# A helical minibinder against a bacterial HIT family protein

The starting design was a 91-residue minibinder that met its target, a bacterial HIT family protein, with two helices. Helix 1 touched surface loops, while helix 2 lay across the target's strands and reached a helix beyond them. All structures and binding effects here were computed, not measured.

Target sequence: MNDCFICNKHAGNIHTAGVMIYEDEYVFVGHIDRNGNPNYLGHIMIDLKRHAPTLADMTMEEAKAFGVIMARISKALTESENAEHIYSFVSGNSVPHLHMHLVARYPNTPKEYWGPSEVYDWKDAPMGDNNAIIALCNRLKTYLDGNPYE

Starting binder: QQQQKQKKKKQLLADFEKEKQQLEAKKEKELAQAVENYEQQQKENEENGATEYAKARALMYFVMNLGLTPLLYQRDLKWAREELQEQLQQL

Structure prediction before any mutation:
């Protein structure tokens, strides 16, 4: 059971934040998790592991890792999950620890719902339960493993 | 016909109020789950000597849940209101 975050989460009663997609010494990438309740499929957070409150506080090595994984996850969402557009933003108003949101927009999303929060308001937004979120995260992991950054 | 329209209108409004109460209860349940999970994570983090990042991650996901859960409630309520409006216009 050593590194299978998804297996541990599925077994129940593990108290972890997010559904993990990628991790290295600088960053953690997870899918939004509302305690297993359904959520928008493709809302990702990229966290810097070191406590740094803003984009301006990253070291060069952290910025390289952050930028690379941001691009790799965006490509994975596009190629594996058929995302048409990736919204990205850093807010940090509530928790001053650097994290970036990536929110996928899928084909046929009506234009009135274009935007990182607006996609949630669409009645037919792609909402998924816990199993769907885990499955999505596993597909993204598989894409990343098959498409290493060089 | 007028009496039938008033009876139908009354039923539609009652159905909407019931749905609204169900949506509110769902929101409250999901918020309570978020608080309970975060409190449990705090206990485990303290007991296990968790890294500063692990503590920050728990807080970040908790805060996101506190924002998203009401947002989804408002979305569901908006669509329920729009459904009611369409039904009333058809009377």
């Amino acid at each position: 059971m050593n590194d299978c975050f998804i297996c541990n989460k599925h077994a129940g009663n593990i108290h972890t934040a997010g559904v993990m997609i990628y991790e290295d010494e600088y960053v953690f990438v997870g899918h939004i998790d509302r305690n297993g309740n359904p959520n928008y499929l493709g809302h990702i957070m990229i966290d810097l592991k070191r406590h740094a409150p803003t984009l301006a506080d990253m070291t060069m090595e952290e910025a390289k890792a952050f930028g690379v994984i941001m691009a790799r996850i965006s490509k994975a969402l596009t190629e594996s999950e058929n995302a048409e557009h990736i919204y990205s933003f850093v807010s940090g108003n509530s928790v001053p620890h650097l994290h970036m949101h990536l929110v996928a927009r899928y084909p046929n999303t009506p234009k009135e719902y274009w935007g990182p929060s607006e996609v949630y308001d669409w009645k037919d937004a792609p909402m998924g339960d816990n199993n769907a979120i885990i499955a999505l995260c596993n597909r993204l992991k598989t894409y990343l493993d098959g498409n290493p950054y060089e | 016909q007028q009496q039938q329209k008033q009876k139908k209108k009354k039923q539609l409004l009652a159905d909407f109020e019931k749905e609204k109460q169900q949506l509110e209860a769902k929101k409250e349940k999901e918020l309570a789950q978020a608080v309970e999970n975060y409190e449990q994570q705090q206990k485990e983090n303290e007991e296990n000597g968790a890294t500063e990042y692990a503590k920050a991650r728990a807080l970040m996901y908790f805060v996101m849940n506190l924002g998203l859960t009401p947002l989804l409630y408002q979305r569901d309520l908006k669509w329920a209101r729009e459904e009611l409006q369409e039904q009333l216009q058809q009377l």

Substitutions always refer to the binder, and each trial was built on and compared with the best design so far.

## Helix 2 across the strands and loops

Trial 1 combined V63A and R75I and was predicted to bind far worse. Originally, V63 rested on target V95 and R75 on target D121. The variant could not be placed reliably, so neither the smaller side chain nor the lost positive charge could be singled out.

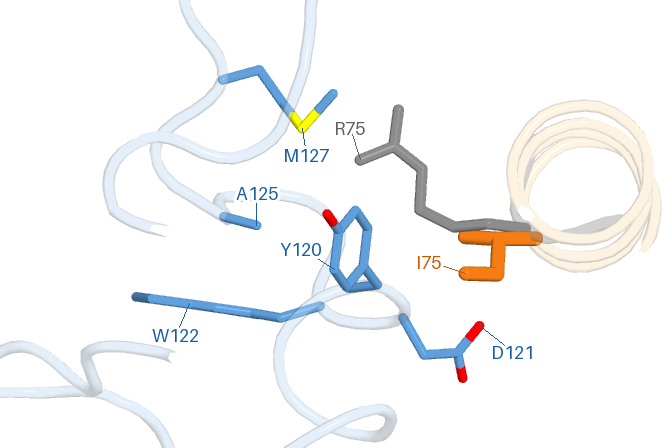
R75I, overlaid on the earlier pose near target Y120, D121 and W122, with the old side chain gray, the new one orange and target residues blue. Here and below, any dashes link polar atoms that lie close in one sampled model; the text goes by what most predictions agree on, which may be fewer bonds.

In trial 2, Y53I was computed to be highly unfavorable. The tyrosine had packed against target F28, D47 and K49 and hydrogen-bonded to D47. Isoleucine lacks both the flat ring and the hydroxyl, a plausible explanation, although no dependable pose emerged to confirm it.

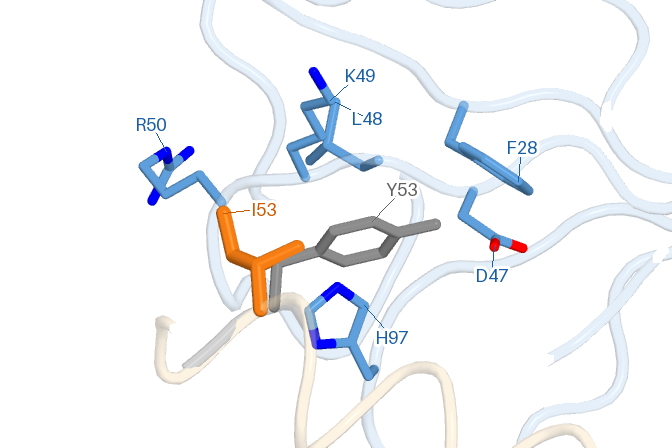
Y53I, overlaid on the earlier pose near target F28, D47 and K49.

Y61M, in trial 3, was predicted to bind better. Methionine kept the contacts with target I32 and M45, gave up A17 and G18, and added D33. Binder R57 gained a salt bridge to target D47, although helix 1 lost hydrogen bonds to target N35 and H15. A slimmer, flexible side chain may have let helix 2 settle more comfortably. Y61M was carried forward.

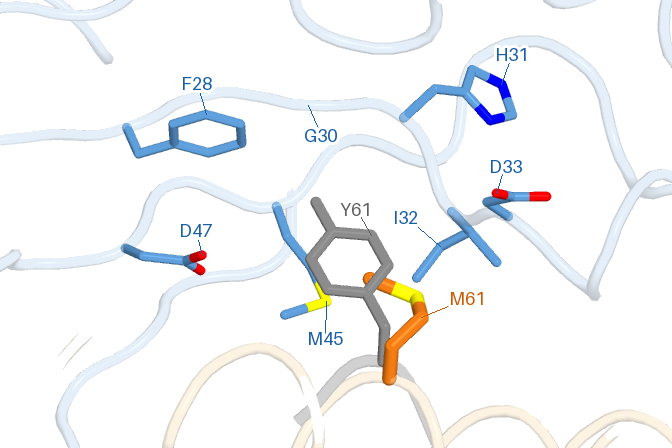
Y61M beside target I32, D33 and M45.

Trial 4 introduced L59Y, which was predicted to be tolerated, with no clear gain. Tyrosine leaned on target V95 as leucine had, while a few contacts elsewhere disappeared, including binder R57's salt bridge. The ring found no new partner, and the substitution was not kept.

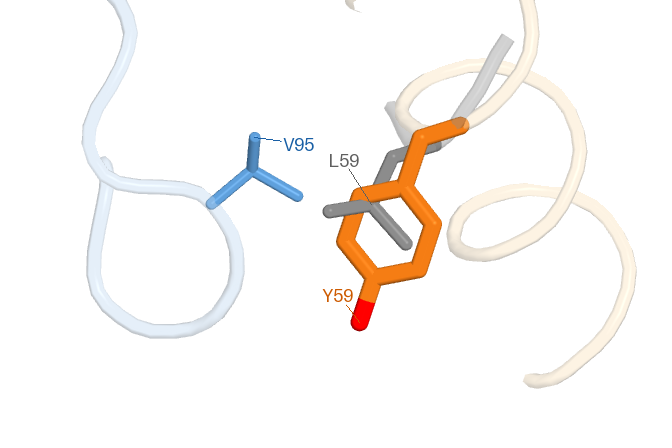
L59Y beside target V95.

## The R34 loop and the edges of the site

Trial 5 paired E30D with L59V and underperformed badly in silico. On helix 1, E30 had formed a salt bridge with target R34 and touched N37; aspartate hardly reached either. Valine likewise only grazed target V95. Both shorter side chains seemed to fall short, and their effects could not be separated.

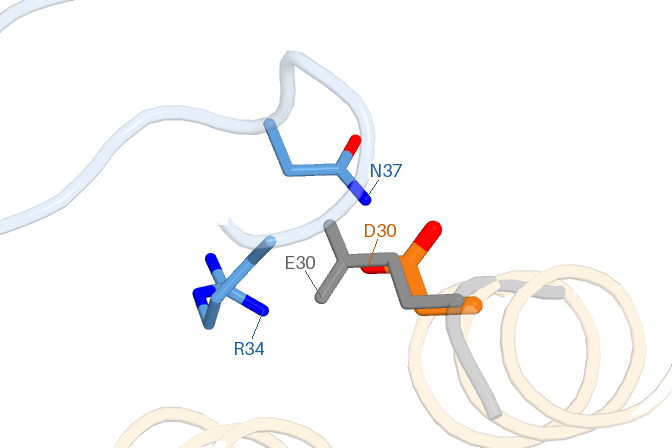
E30D beside target R34 and N37.

In trial 6, A34V on helix 1 was predicted to bind worse. Both residues merely brushed target N35, so the contacts did not explain the result. Valine's weaker preference for helices was one possibility.

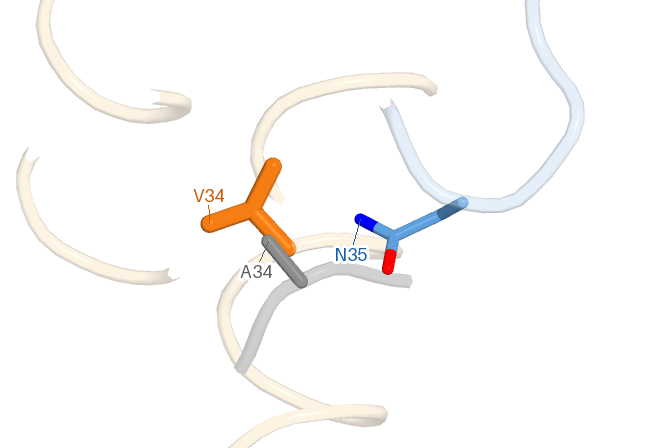
A34V beside target N35.

W79Y, in trial 7, was predicted to be very damaging. Tyrosine kept tryptophan's hydrogen bond to the target D121 backbone and its packing on K123, and even added a bond to the K123 backbone. Farther away, binder M60 lost touch with target D47. These changes hardly accounted for so large a drop, though the broader indole ring may have covered the surface better.

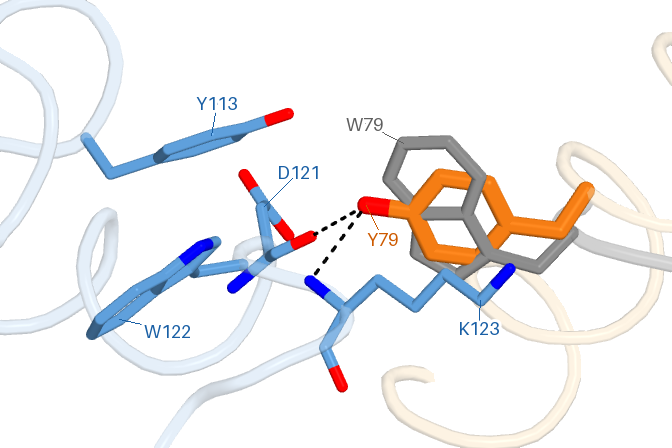
W79Y beside target D121, W122 and K123.

Trial 8 made the substitution E30P, computed to be strongly unfavorable. Proline still touched target N37 but could not form the salt bridge with R34, and binder R75 lost hydrogen bonds to the target backbone. Proline can also distort a helix. As with E30D, the drop was consistent with a need for a long acidic side chain here.

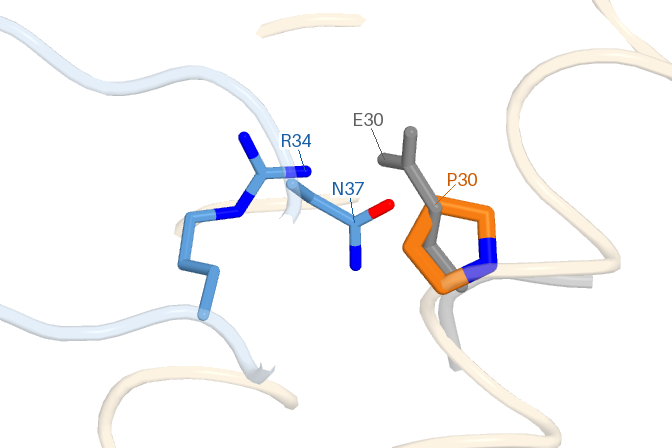
E30P beside target R34 and N37.

E44R and A54L together, in trial 9, underperformed in silico. At the end of the contact patch on helix 1, E44 had only skimmed target G12, N13 and H15, whereas arginine packed against N13. On helix 2, A54 had no lasting partner and leucine just grazed target N8. Binder R75 lost its bond to the target K123 backbone, but no clear cause stood out.

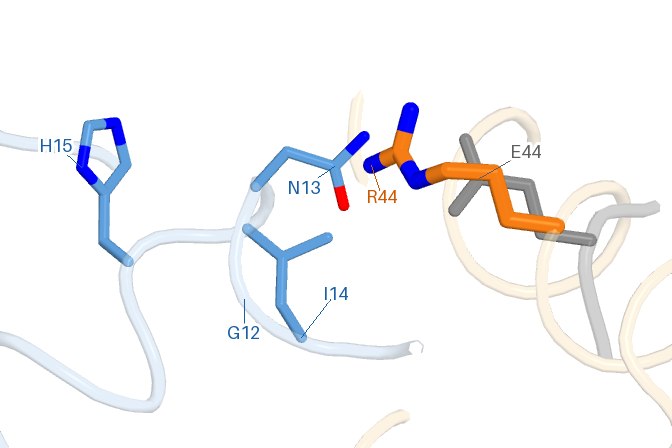
E44R beside target G12, N13 and H15.

Trial 10 combined E44N with T69D and was predicted to bind worse. Asparagine lost even the faint contacts of E44. On helix 2, aspartate turned T69's hydrogen bond to target R34 into a salt bridge, while binder M60 and R75 lost contacts. A new charge pair thus did not guarantee a gain, though either substitution could have been responsible.

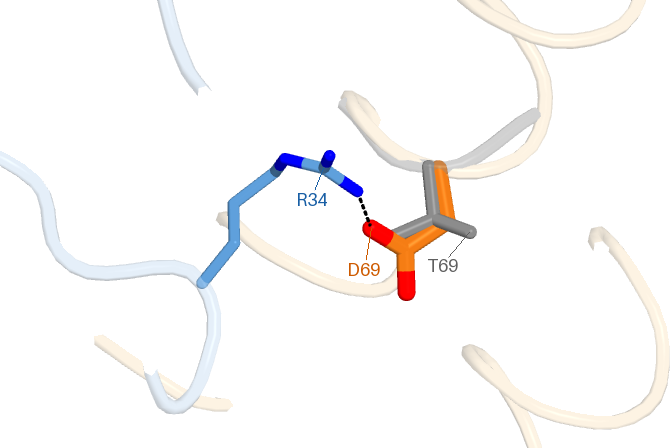
T69D beside target R34.

## The middle of helix 2

In trial 11, L59E with M64I was predicted to be advantageous. Glutamate still packed on target V95, presumably through its methylene groups. Isoleucine kept methionine's contacts with target I32 and H101 and added M45, which binder M60 and M61 no longer touched. A compact, branched side chain may have suited this largely nonpolar patch, but neither substitution was tested alone. Both were carried forward.

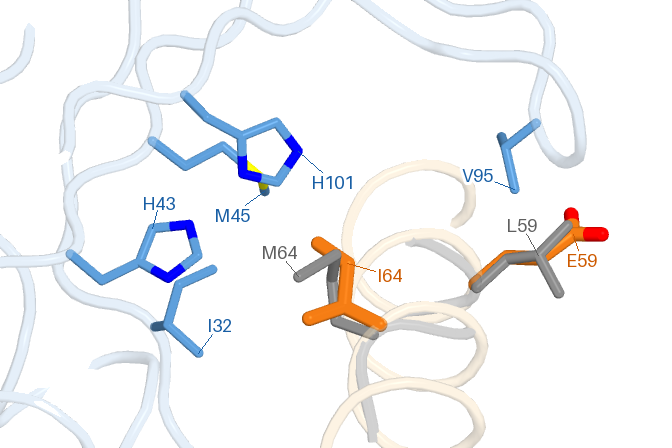
M64I and L59E beside target I32, M45, V95 and H101.

N65Y, in trial 12, was computed to be unfavorable. Asparagine had hydrogen-bonded to target N35 and the D33 backbone while packing on R34. Tyrosine bonded instead to N37 and the R34 backbone, packing on R34 and N35, and binder L72 lost contact with R34. The small amide apparently fitted this loop better than a bulky ring.

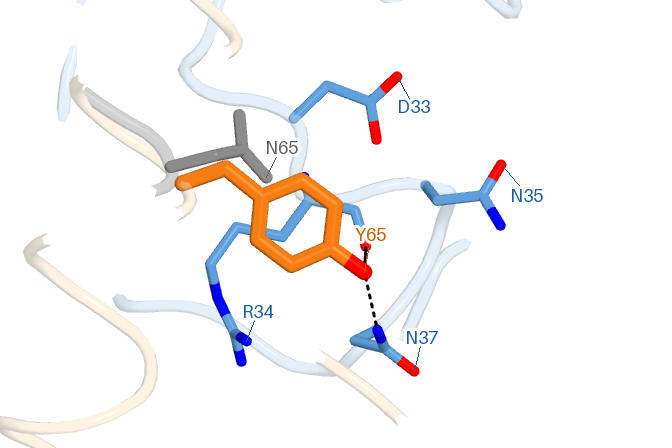
N65Y beside target D33, R34, N35 and N37.

Trial 13 introduced L72R, which was predicted to bind much worse. Leucine had nestled among target R34, Y120 and M127. The variant had no trustworthy pose, but placing a positive charge in that mostly greasy spot, next to another arginine, would probably be costly.

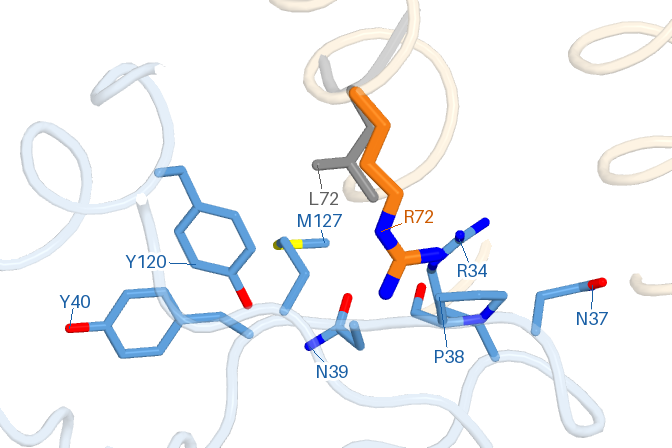
L72R, overlaid on the earlier pose near target R34, Y120 and M127.

In trial 14, L68F underperformed by a wide margin in silico. Phenylalanine kept leucine's contacts with target R34 and Y120 and also reached I32 and H43. However, binder E59, M61 and I64 lost their packing on target V95, I32 and H101, respectively. The ring may have propped the helix away from the surface.

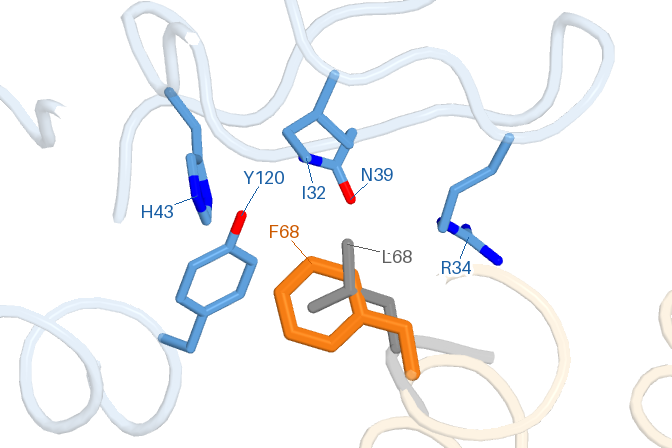
L68F beside target I32, R34, H43 and Y120.

## The target's helix and the rim

L71K, in trial 15, outperformed the best design so far in silico. Leucine had simply packed on target Y120. Lysine preserved that contact, packed on S117, hydrogen-bonded to its side chain and backbone, and formed a salt bridge with D121. A greasy stem with a charged tip seemed well matched to this mixed surface. L71K was carried forward.

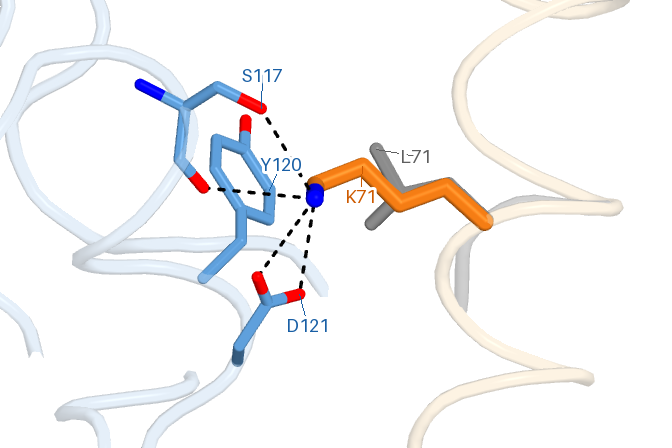
L71K beside target S117, Y120 and D121.

Trial 16 made the helix 1 substitution N37M, which left predicted binding essentially unchanged. Methionine kept the packing against target N35 but lost the hydrogen bond, and binder N65 lost its own bond to N35. Those bonds appeared dispensable in this setting. The substitution was not kept.

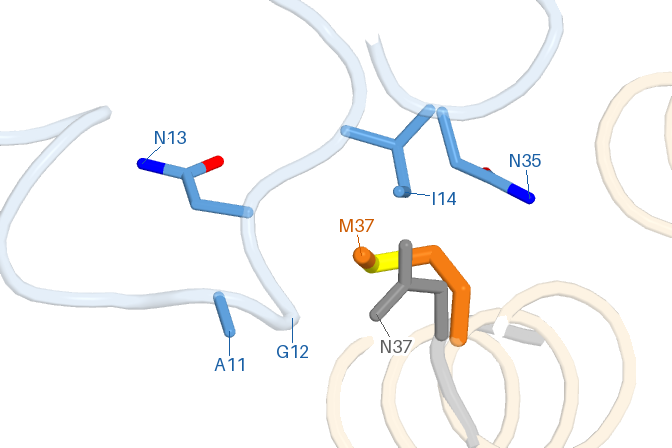
N37M beside target N13, I14 and N35.

Trial 17 paired A54P with E59L and was computed to be about neutral. Proline lost alanine's slight touch on target G12, leucine packed on V95 as glutamate had, and binder E52 gained contact with target H51. This hinted that the charge at position 59 mattered little, although A54P clouded the comparison. Neither was kept.

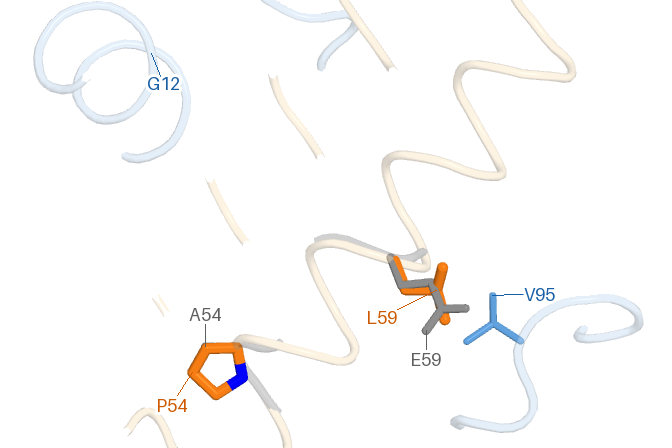
A54P and E59L with target G12 and V95.

## What the predictions favor

The overall best design came from trial 15 and carried L59E, Y61M, M64I and L71K. It had a confidently modelled interface and was predicted to bind far better than the start.

Final binder: QQQQKQKKKKQLLADFEKEKQQLEAKKEKELAQAVENYEQQQKENEENGATEYAKARAEMMFVINLGLTPKLYQRDLKWAREELQEQLQQL

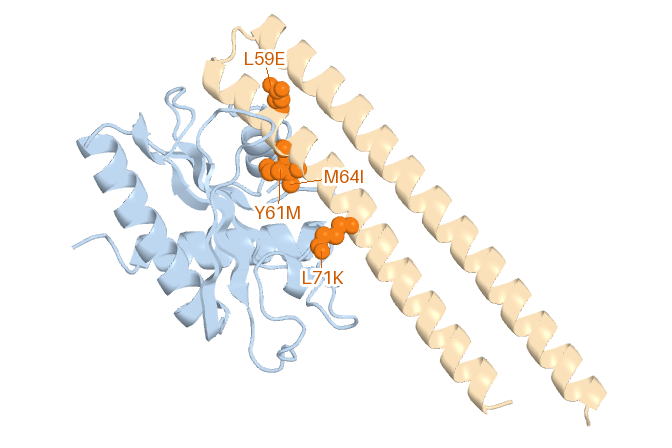
The final complex, with the target pale blue, the binder pale orange and side chains that differ from the start as orange spheres.

The predictions favored a binder anchored along helix 2. At one end, tyrosine at 53 supplied a ring and a hydroxyl for target F28, D47 and K49. In the middle, moderately sized nonpolar side chains did best: methionine at 61, isoleucine at 64 (gained only alongside L59E), and leucines at 68 and 72, covering target I32, M45, Y120 and M127. At the far end, lysine at 71 matched target S117 and D121, and tryptophan at 79 was preferred against K123.

Around the target's R34 loop, the predictions favored glutamate at binder position 30 and asparagine at 65. Binder V63 and R75 seemed worth keeping, although they were only changed together. Positions 37 and 59 looked more forgiving.

The changes to avoid were aromatic bulk at 61, 65 or 68, arginine at 72, smaller replacements at 53 or 79, valine at 34, and losing the acid or its reach at 30. Added contacts often failed to improve predicted binding, especially when neighboring residues lost theirs.